# Mutating a nanobody against a DUF4085 protein

The target is a DUF4085 domain-containing protein from Oscillospiraceae.

Target sequence: MKYFKKEYWEMMNSIDKNERNEAFEKWNNSVRKYSAEFEKASADLPEAFLKHYLNSQNFHDAIVTQINYMTIGDDKGKVDIGISTVENHYVITYLDVEKFLVDIPQDKHWLGGEMRWGYDEFEKVKGGLWEHRILTDGGEIQIIYKKLKIQ

Starting nanobody, numbered sequentially: QVQLVESGGGLVQAGGSLRLSCAVSGRTLSLFIIGWFRQAPGKEREFVAGISWYTGTTYVADSAKGRFTISRDNAKNSVYLQMDSLKPEDTALYYCAALLLWGSGYLYIPEAYAYWGQGTQVTVSS

A model of the two together, with the target as the first chain:
């Protein structure tokens, strides 16, 4: 995560009021910076994706139901991420995937809990590619891809 | 950047009404909540009401339920706080604030709001 750091998110839930307030300040600085980048980059995100994304409050608190990676006959990867919001189920499909990282610490996440989507970051990168970074309560997901779809 | 400009404050007799306005401009794609806070002299800021920018879901503090209504005018990018049955204890400086990319768990926390207006004074005489 470049902006929405896990340590800030954890500190915002601290019992110590001073620690929470310091974390909120750092987090809001990151929110201001990322909001400027997202506004600029959003013009090139698919309209159908933006509609679902914004109406679902950036998928905040959605349950990650499925993560699938496949190589398809052109040496490029495909990733599907299934999510459930309060009202809907979506599958986010990433095509021409050049990087896929999932960092889920086993000792923190799967003690009987669900994986909840917290915050995420879109960035345009070199070569007409995108990076999507997702912070969940169970870990982080990073995808470098060319094309994004949602169903 | 998000800019917030409040208006509509003033002096009113107990039992009267006022409508506060918050004009919202700038980068709105990242807006989660527009909230109203108030601060009486010597007290901490407290949440009064909020509205989800994209869904229109409203939230009203217990002290304001049944008396205050929050709404949004999509054409004017403005949020309104209709305050009815005003009491002297409603006297405060009223702020509009923006919660960006944030879950509802921080709705009541002033420090979670990234942008603030200048405030508009509401004075309720007995």
């Amino acid at each position: 995560m470049k902006y929405f750091k896990k340590e800030y998110w954890e500190m915002m839930n601290s019992i110590d009021k001073n620690e929470r307030n310091e974390a909120f300040e750092k987090w809001n600085n990151s929110v201001r910076k990322y909001s400027a980048e997202f506004e600029k980059a959003s013009a090139d995100l698919p309209e159908a994706f933006l509609k679902h994304y914004l109406n679902s409050q950036n998928f905040h608190d959605a349950i990650v139901t499925q993560i699938n990676y496949m190589t398809i006959g052109d040496d490029k990867g495909k990733v599907d991420i299934g999510i459930s919001t309060v009202e809907n189920h979506y599958v986010i499909t990433y095509l021409d995937v050049e990087k896929f990282l999932v960092d889920i610490p086993q000792d923190k996440h799967w003690l009987g809990g669900e994986m909840r989507w917290g915050y995420d970051e879109f960035e345009k990168v070199k070569g007409g590619l995108w990076e999507h970074r997702i912070l969940t309560d169970g870990g982080e997901i990073q995808i470098i891809y060319k094309k994004l779809k949602i169903q | 950047q998000v800019q917030l400009v409040e208006s509509g404050g003033g002096l009113v007799q107990a039992g009267g009404s006022l409508r506060l306005s918050c004009a919202v401009s700038g980068r709105t794609l990242s807006l989660f909540i527009i909230g109203w806070f108030r601060q009486a002299p010597g007290k901490e800021r407290e949440f009064v009401a909020g509205i989800s920018w994209y869904t229109g879901t409203t939230y009203v503090a217990d002290s304001a339920k049944g008396r205050f209504t929050i709404s949004r005018d999509n054409a004017k990018n403005s949020v309104y706080l209709q305050m009815d049955s005003l009491k002297p204890e409603d006297t405060a400086l009223y702020y509009c604030a923006a919660l960006l990319l944030w879950g509802s768990g921080y709705l009541y926390i002033p420090e979670a709001y990234a942008y603030w207006g200048q405030g508009t004074q509401v004075t309720v005489s007995s």

All structures and effects on binding here come from computer prediction, not measurement.

1. Once glutamine replaces Trp102 and phenylalanine replaces Tyr115 in the nanobody's CDR3 loop, the interaction is predicted to strengthen. Trp102 only grazed the target's Tyr119, whereas the slimmer glutamine settles against target Met12 and Trp27 as the nanobody shifts. Phe115 keeps the contact with target Arg32. Neither mutation can take sole credit, and both enter the reference, the best design so far.

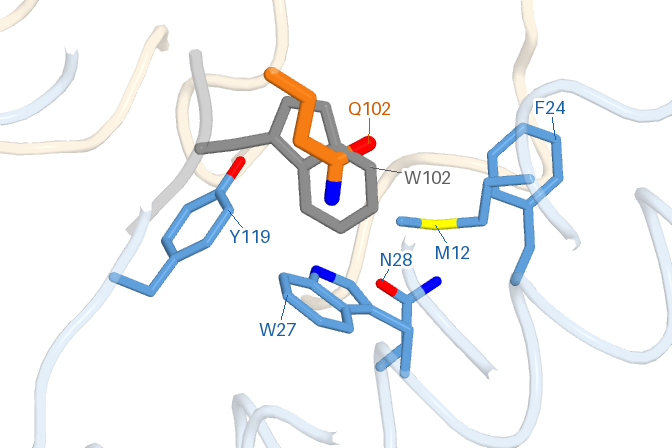
Glutamine (orange) in place of Trp102 (gray), with target residues including Met12, Trp27 and Tyr119 in blue. These views use one predicted model apiece and draw its polar contacts as dashes; the text goes by what most predictions agree on, which may be fewer bonds.

2. With glutamine in place of Leu100 in CDR3, predicted engagement falls below the reference. Leucine nestles among the target's Phe4, Trp27, Val31 and Tyr119. Glutamine hydrogen-bonds to target Ser35 but loses the aromatic neighbors, suggesting that this patch prefers a hydrophobic partner.

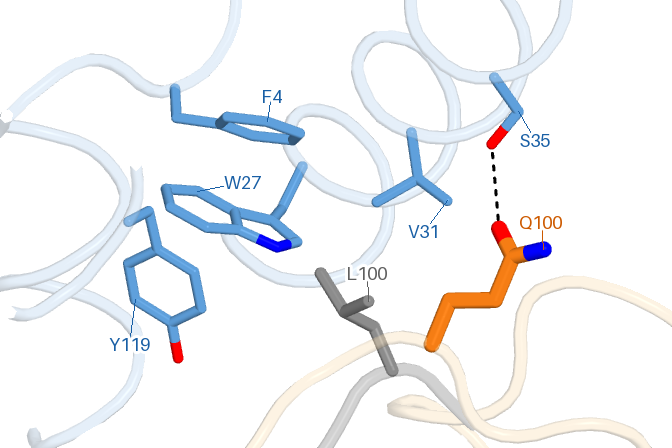
Glutamine in place of Leu100, near target Phe4, Trp27, Val31, Ser35 and Tyr119.

3. Here glutamate in place of Phe32, in CDR1, lowers predicted binding. The ring rested against the target's Val31, while glutamate merely brushes target Gln57 and the nanobody moves. A charge is probably a poor substitute beside a nonpolar valine.

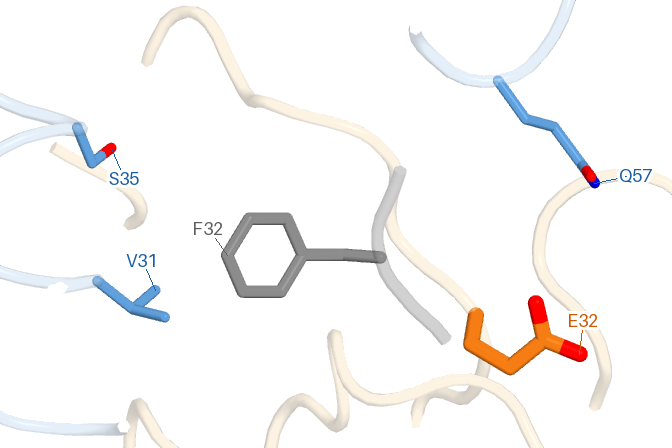
Glutamate in place of Phe32, near target Val31, Ser35 and Gln57.

4. Once glutamine replaces Leu31 in CDR1, the modelled interaction is about as strong as before. Leucine touches the target's Gln57, Asn58 and His60, and glutamine retains only Asn58. This polar loop seems to tolerate either side chain. The reference keeps leucine.

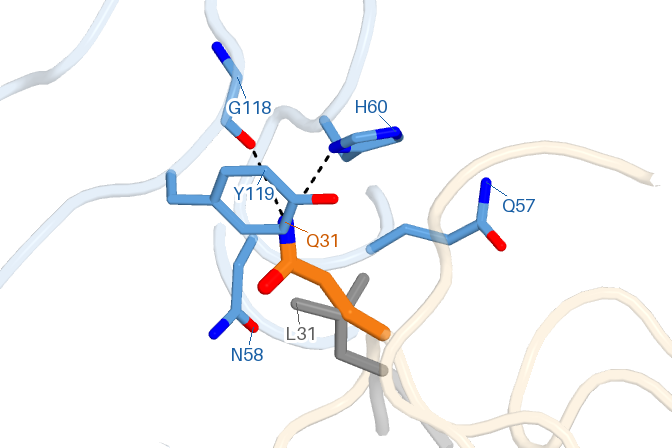
Glutamine in place of Leu31, near target Gln57, Asn58 and His60.

5. The computed effect of glycine in place of Glu111 and isoleucine in place of Phe115, both in CDR3, is a large drop in engagement. Glycine preserves the backbone hydrogen bond to target Asn28 but has no side chain to meet target Phe24. Isoleucine loses target Arg32, and the nanobody shifts. Either loss could be responsible.

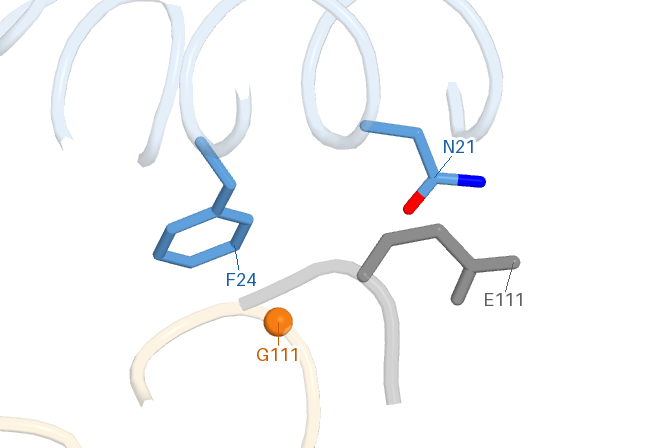
Glycine in place of Glu111, near target Asn21 and Phe24.

6. Here tyrosines in place of Leu31 and Phe115 lower predicted binding. Tyr31 finds no stable partner, giving up the target's Gln57, Asn58 and His60, while Tyr115 keeps target Arg32 and adds target Val31. The ring at 31 looks the likelier problem, though it is not tested alone.

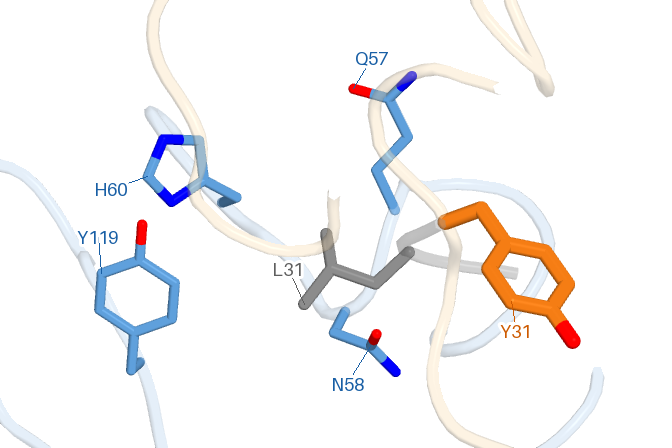
Tyrosine in place of Leu31, near target Gln57, Asn58, His60 and Tyr119.

7. Once asparagine replaces Tyr54 in CDR2, the predicted interaction strengthens. Tyrosine lay against the target's Leu54 and Asn55, hydrogen-bonding to the latter. Asparagine bonds to the backbone of both and touches target Gln57. A short amide seems well suited to the exposed backbone near this helix end, and it joins the reference.

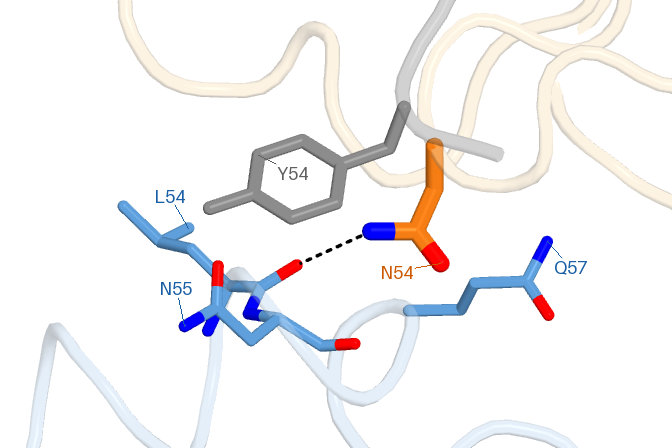
Asparagine in place of Tyr54, near target Leu54, Asn55 and Gln57.

8. With phenylalanine in place of Leu31 and isoleucine in place of Gln102, modelled engagement is reduced. Phe31 only skims the target's Gln57, losing leucine's contacts with target Asn58, His60 and Tyr119. Ile102 leaves target Met12 for Gln57 and His60, with a backbone hydrogen bond to Tyr119. Again a ring seems to fit poorly at 31, but either mutation may contribute.

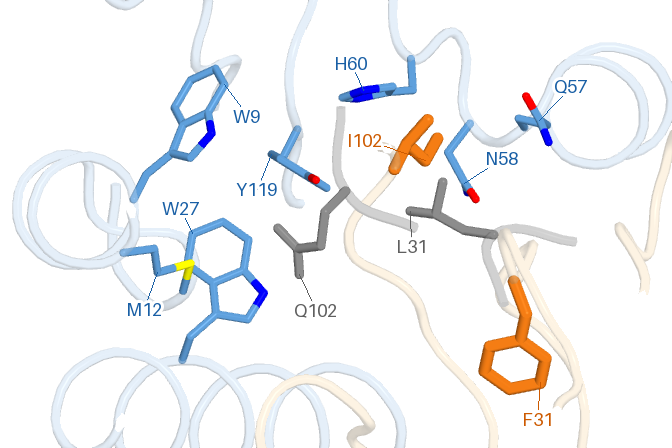
Phenylalanine in place of Leu31 and isoleucine in place of Gln102, near target Met12, Gln57, His60 and Tyr119.

9. Here phenylalanine in place of Tyr106, in CDR3, keeps predicted binding steady. Removing the hydroxyl costs hydrogen bonds to the target's Asn13 and Met12 backbone, but the ring still lies against target Met12 and Phe24. Those bonds appear dispensable, although the reference retains tyrosine.

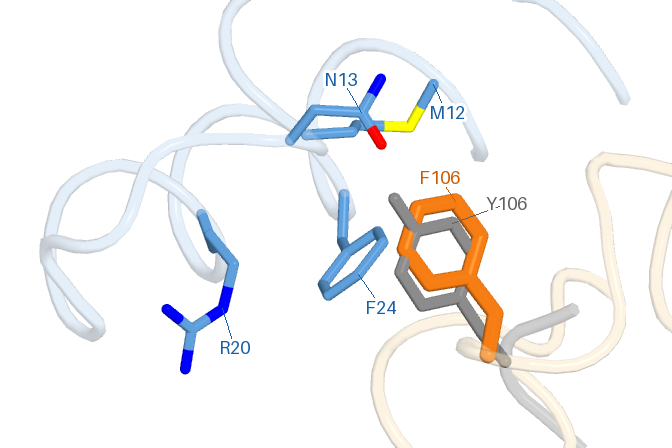
Phenylalanine in place of Tyr106, near target Met12, Asn13 and Phe24.

10. Once valine replaces Phe32 and glycine replaces Ala112 in CDR3, the computed interaction is severely undermined. The smaller residues lose the target's Val31 and Phe24 respectively, and the nanobody shifts. Stripping nonpolar contact from both loops is a plausible cause, with the share of each unknown.

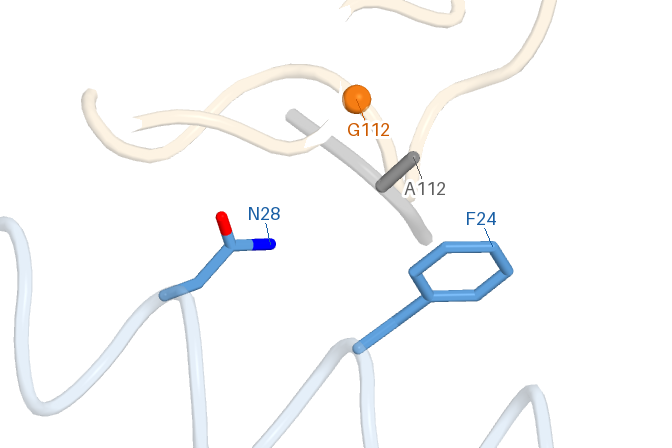
Glycine in place of Ala112, near target Phe24 and Asn28.

11. With aspartate in place of Tyr106 and phenylalanine in place of Ala114 in CDR3, predicted engagement falls far below the reference. No reliable binding arrangement emerges, so there are no new contacts to read. Aspartate may suit the target's Met12 and Phe24 poorly, or phenylalanine may crowd the spot where alanine fits against target Asn28 and Val31.

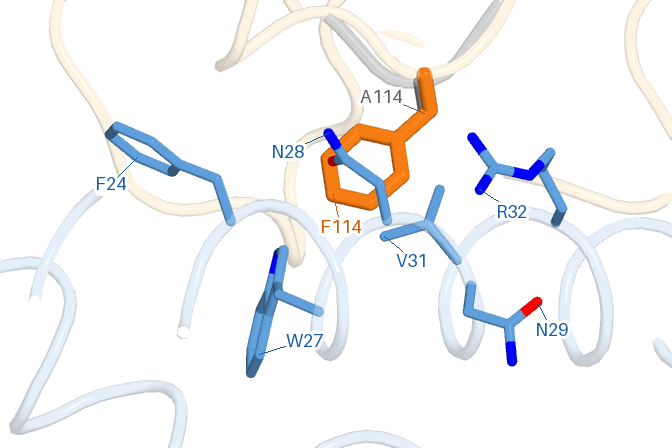
Phenylalanine in place of Ala114, overlaid on the reference pose near target Asn28, Val31 and Arg32.

12. Here asparagine in place of Ser30 in CDR1 and arginine in place of Tyr106 leave expected binding about level. Asn30 keeps serine's contacts with the target's Leu54 and Asn58, adding a hydrogen bond to that leucine's backbone. Arginine reproduces tyrosine's contacts with target Met12, Asn13 and Phe24, suggesting that a long side chain can stand in for the ring. Neither is adopted.

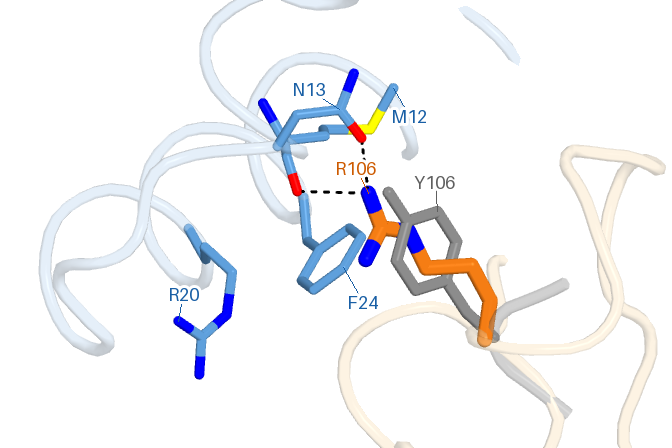
Arginine in place of Tyr106, near target Met12, Asn13 and Phe24.

13. Once tryptophan replaces Leu100, the predicted interaction is roughly preserved. It keeps the target's Phe4 and Val31 but trades target Trp27 and Tyr119 for Tyr34 and Ser35. The patch apparently accepts a larger hydrophobic group, with the nanobody moving to accommodate it. Leucine stays.

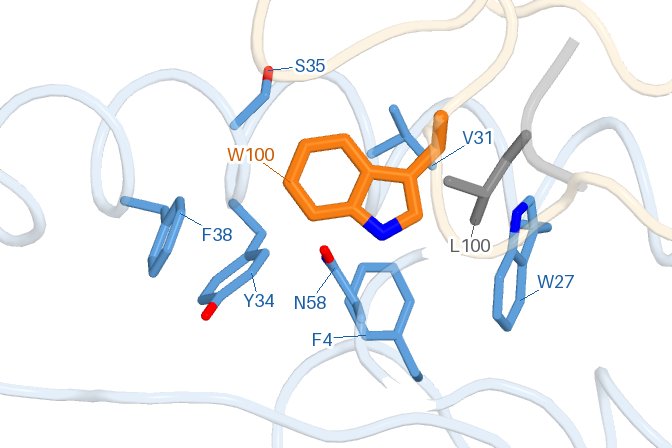
Tryptophan in place of Leu100, near target Phe4, Trp27, Val31, Tyr34 and Ser35.

14. With isoleucine in place of Arg27 and tyrosine in place of Phe32, both in CDR1, modelled engagement improves on the reference. Arg27 touched the target's Glu39 and bonded to it through the backbone, whereas isoleucine lies against target Ser35. Tyr32 keeps a ring on target Val31, and the nanobody's Thr28 gains target Leu54. The loop may sit better overall, but the contacts single out neither mutation. Both are carried forward.

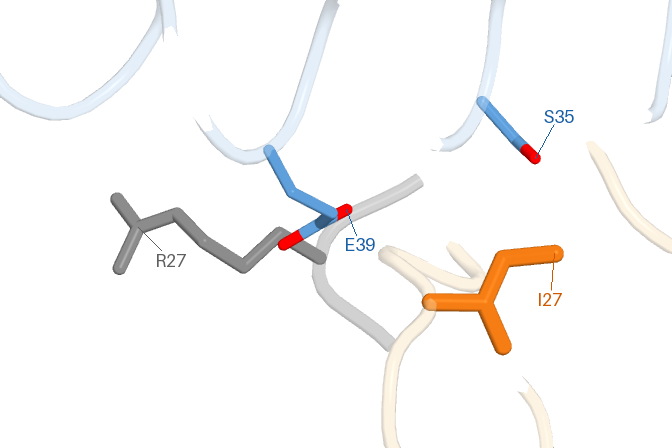
Isoleucine in place of Arg27, with the old nanobody overlaid on the new pose near target Ser35 and Glu39.

15. Here asparagine in place of Gly26 in CDR1 and isoleucine in place of Gln102 lower predicted binding. Residue 26 hardly reaches the target's Glu39 either way, and Ile102 keeps target Met12 while adding target Trp27. However, the nanobody's Thr28 loses its hydrogen bonds to target Glu39, and its Ile27 leaves target Ser35. Replacing the flexible glycine may disturb CDR1, although Ile102 also appeared in the weaker design 8.

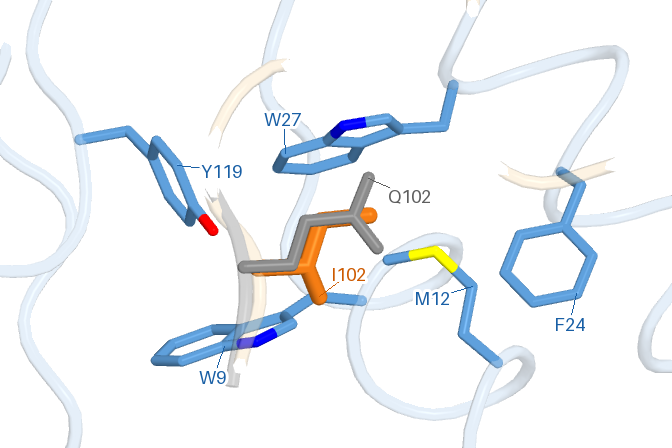
Isoleucine in place of Gln102, near target Met12, Trp27 and Tyr119.

16. Once tyrosine replaces Thr55 in CDR2, the computed interaction holds about steady. The ring makes fuller contact with the target's Gln57, which threonine only grazed, but extra contact at this polar edge seems to add little. Threonine remains.

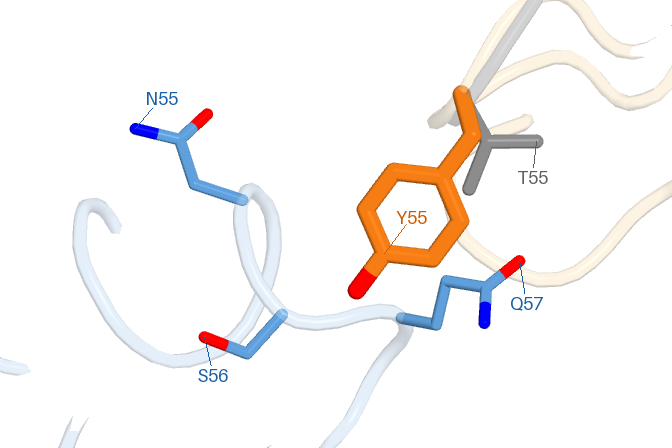
Tyrosine in place of Thr55, near target Asn55, Ser56 and Gln57.

17. With isoleucine in place of Leu100 and valine in place of Ala114, predicted engagement is comparable to the reference. Ile100 meets the same target residues as leucine. Val114 retains the target's Asn28 and Val31 and the backbone bond to target Arg32, which it now also leans against. These conservative swaps seem to preserve the local fit, and neither is kept.

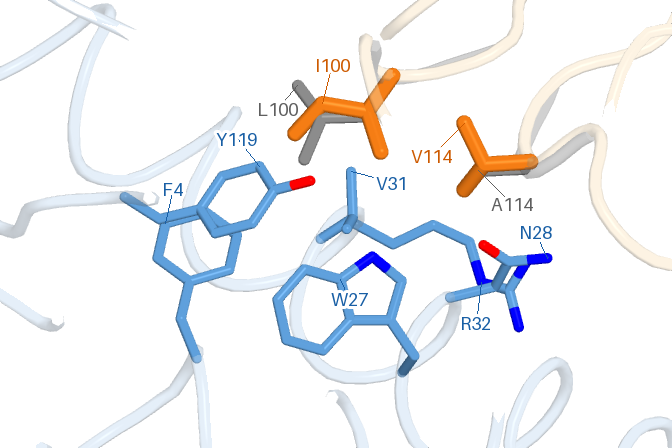
Isoleucine in place of Leu100 and valine in place of Ala114, near target Phe4, Trp27, Asn28, Val31, Arg32 and Tyr119.

The best overall is design 14, which carries Ile27, Tyr32, Asn54, Gln102 and Phe115. Its interface is modelled with confidence, and it is predicted to bind far better than the starting nanobody.

Final sequence: QVQLVESGGGLVQAGGSLRLSCAVSGITLSLYIIGWFRQAPGKEREFVAGISWNTGTTYVADSAKGRFTISRDNAKNSVYLQMDSLKPEDTALYYCAALLLQGSGYLYIPEAYAFWGQGTQVTVSS

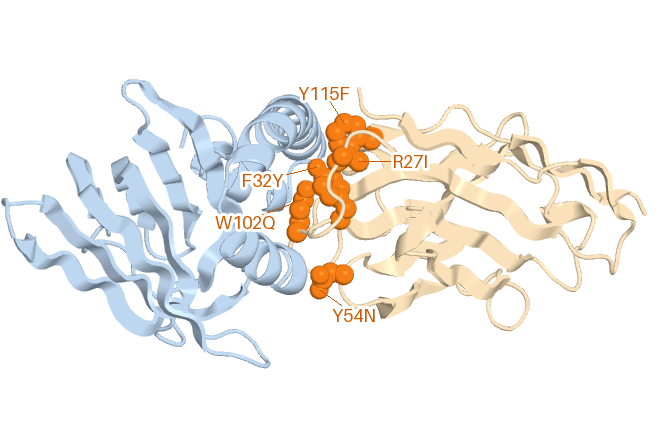
The final complex, with the target pale blue, the nanobody pale orange and side chains that differ from the start as orange spheres.

So what does this target want? In CDR3, the predictions favor a hydrophobic residue at 100 against the target's Phe4, Trp27, Val31 and Tyr119, and glutamine at 102 beside target Met12. The nanobody's Ile109, Glu111 and Ala112 cover target Phe24, helped by a ring or arginine at 106. A small residue at 114 and phenylalanine at 115 suit the target helix bearing Val31 and Arg32.

In CDR1, they favor isoleucine at 27, a ring at 32, and leucine or glutamine at 31, with Thr28 and Ser30 hydrogen-bonding to the target's Glu39 and Asn58. In CDR2, they favor asparagine at 54 against the target's backbone.

The clearest things to avoid are glutamine at 100 and glutamate at 32. With less certainty, because they appear only in paired mutations, the predictions also disfavor rings at 31 or 114, asparagine at 26, valine at 32, isoleucine at 102 or 115, aspartate at 106, and glycine at 111 or 112.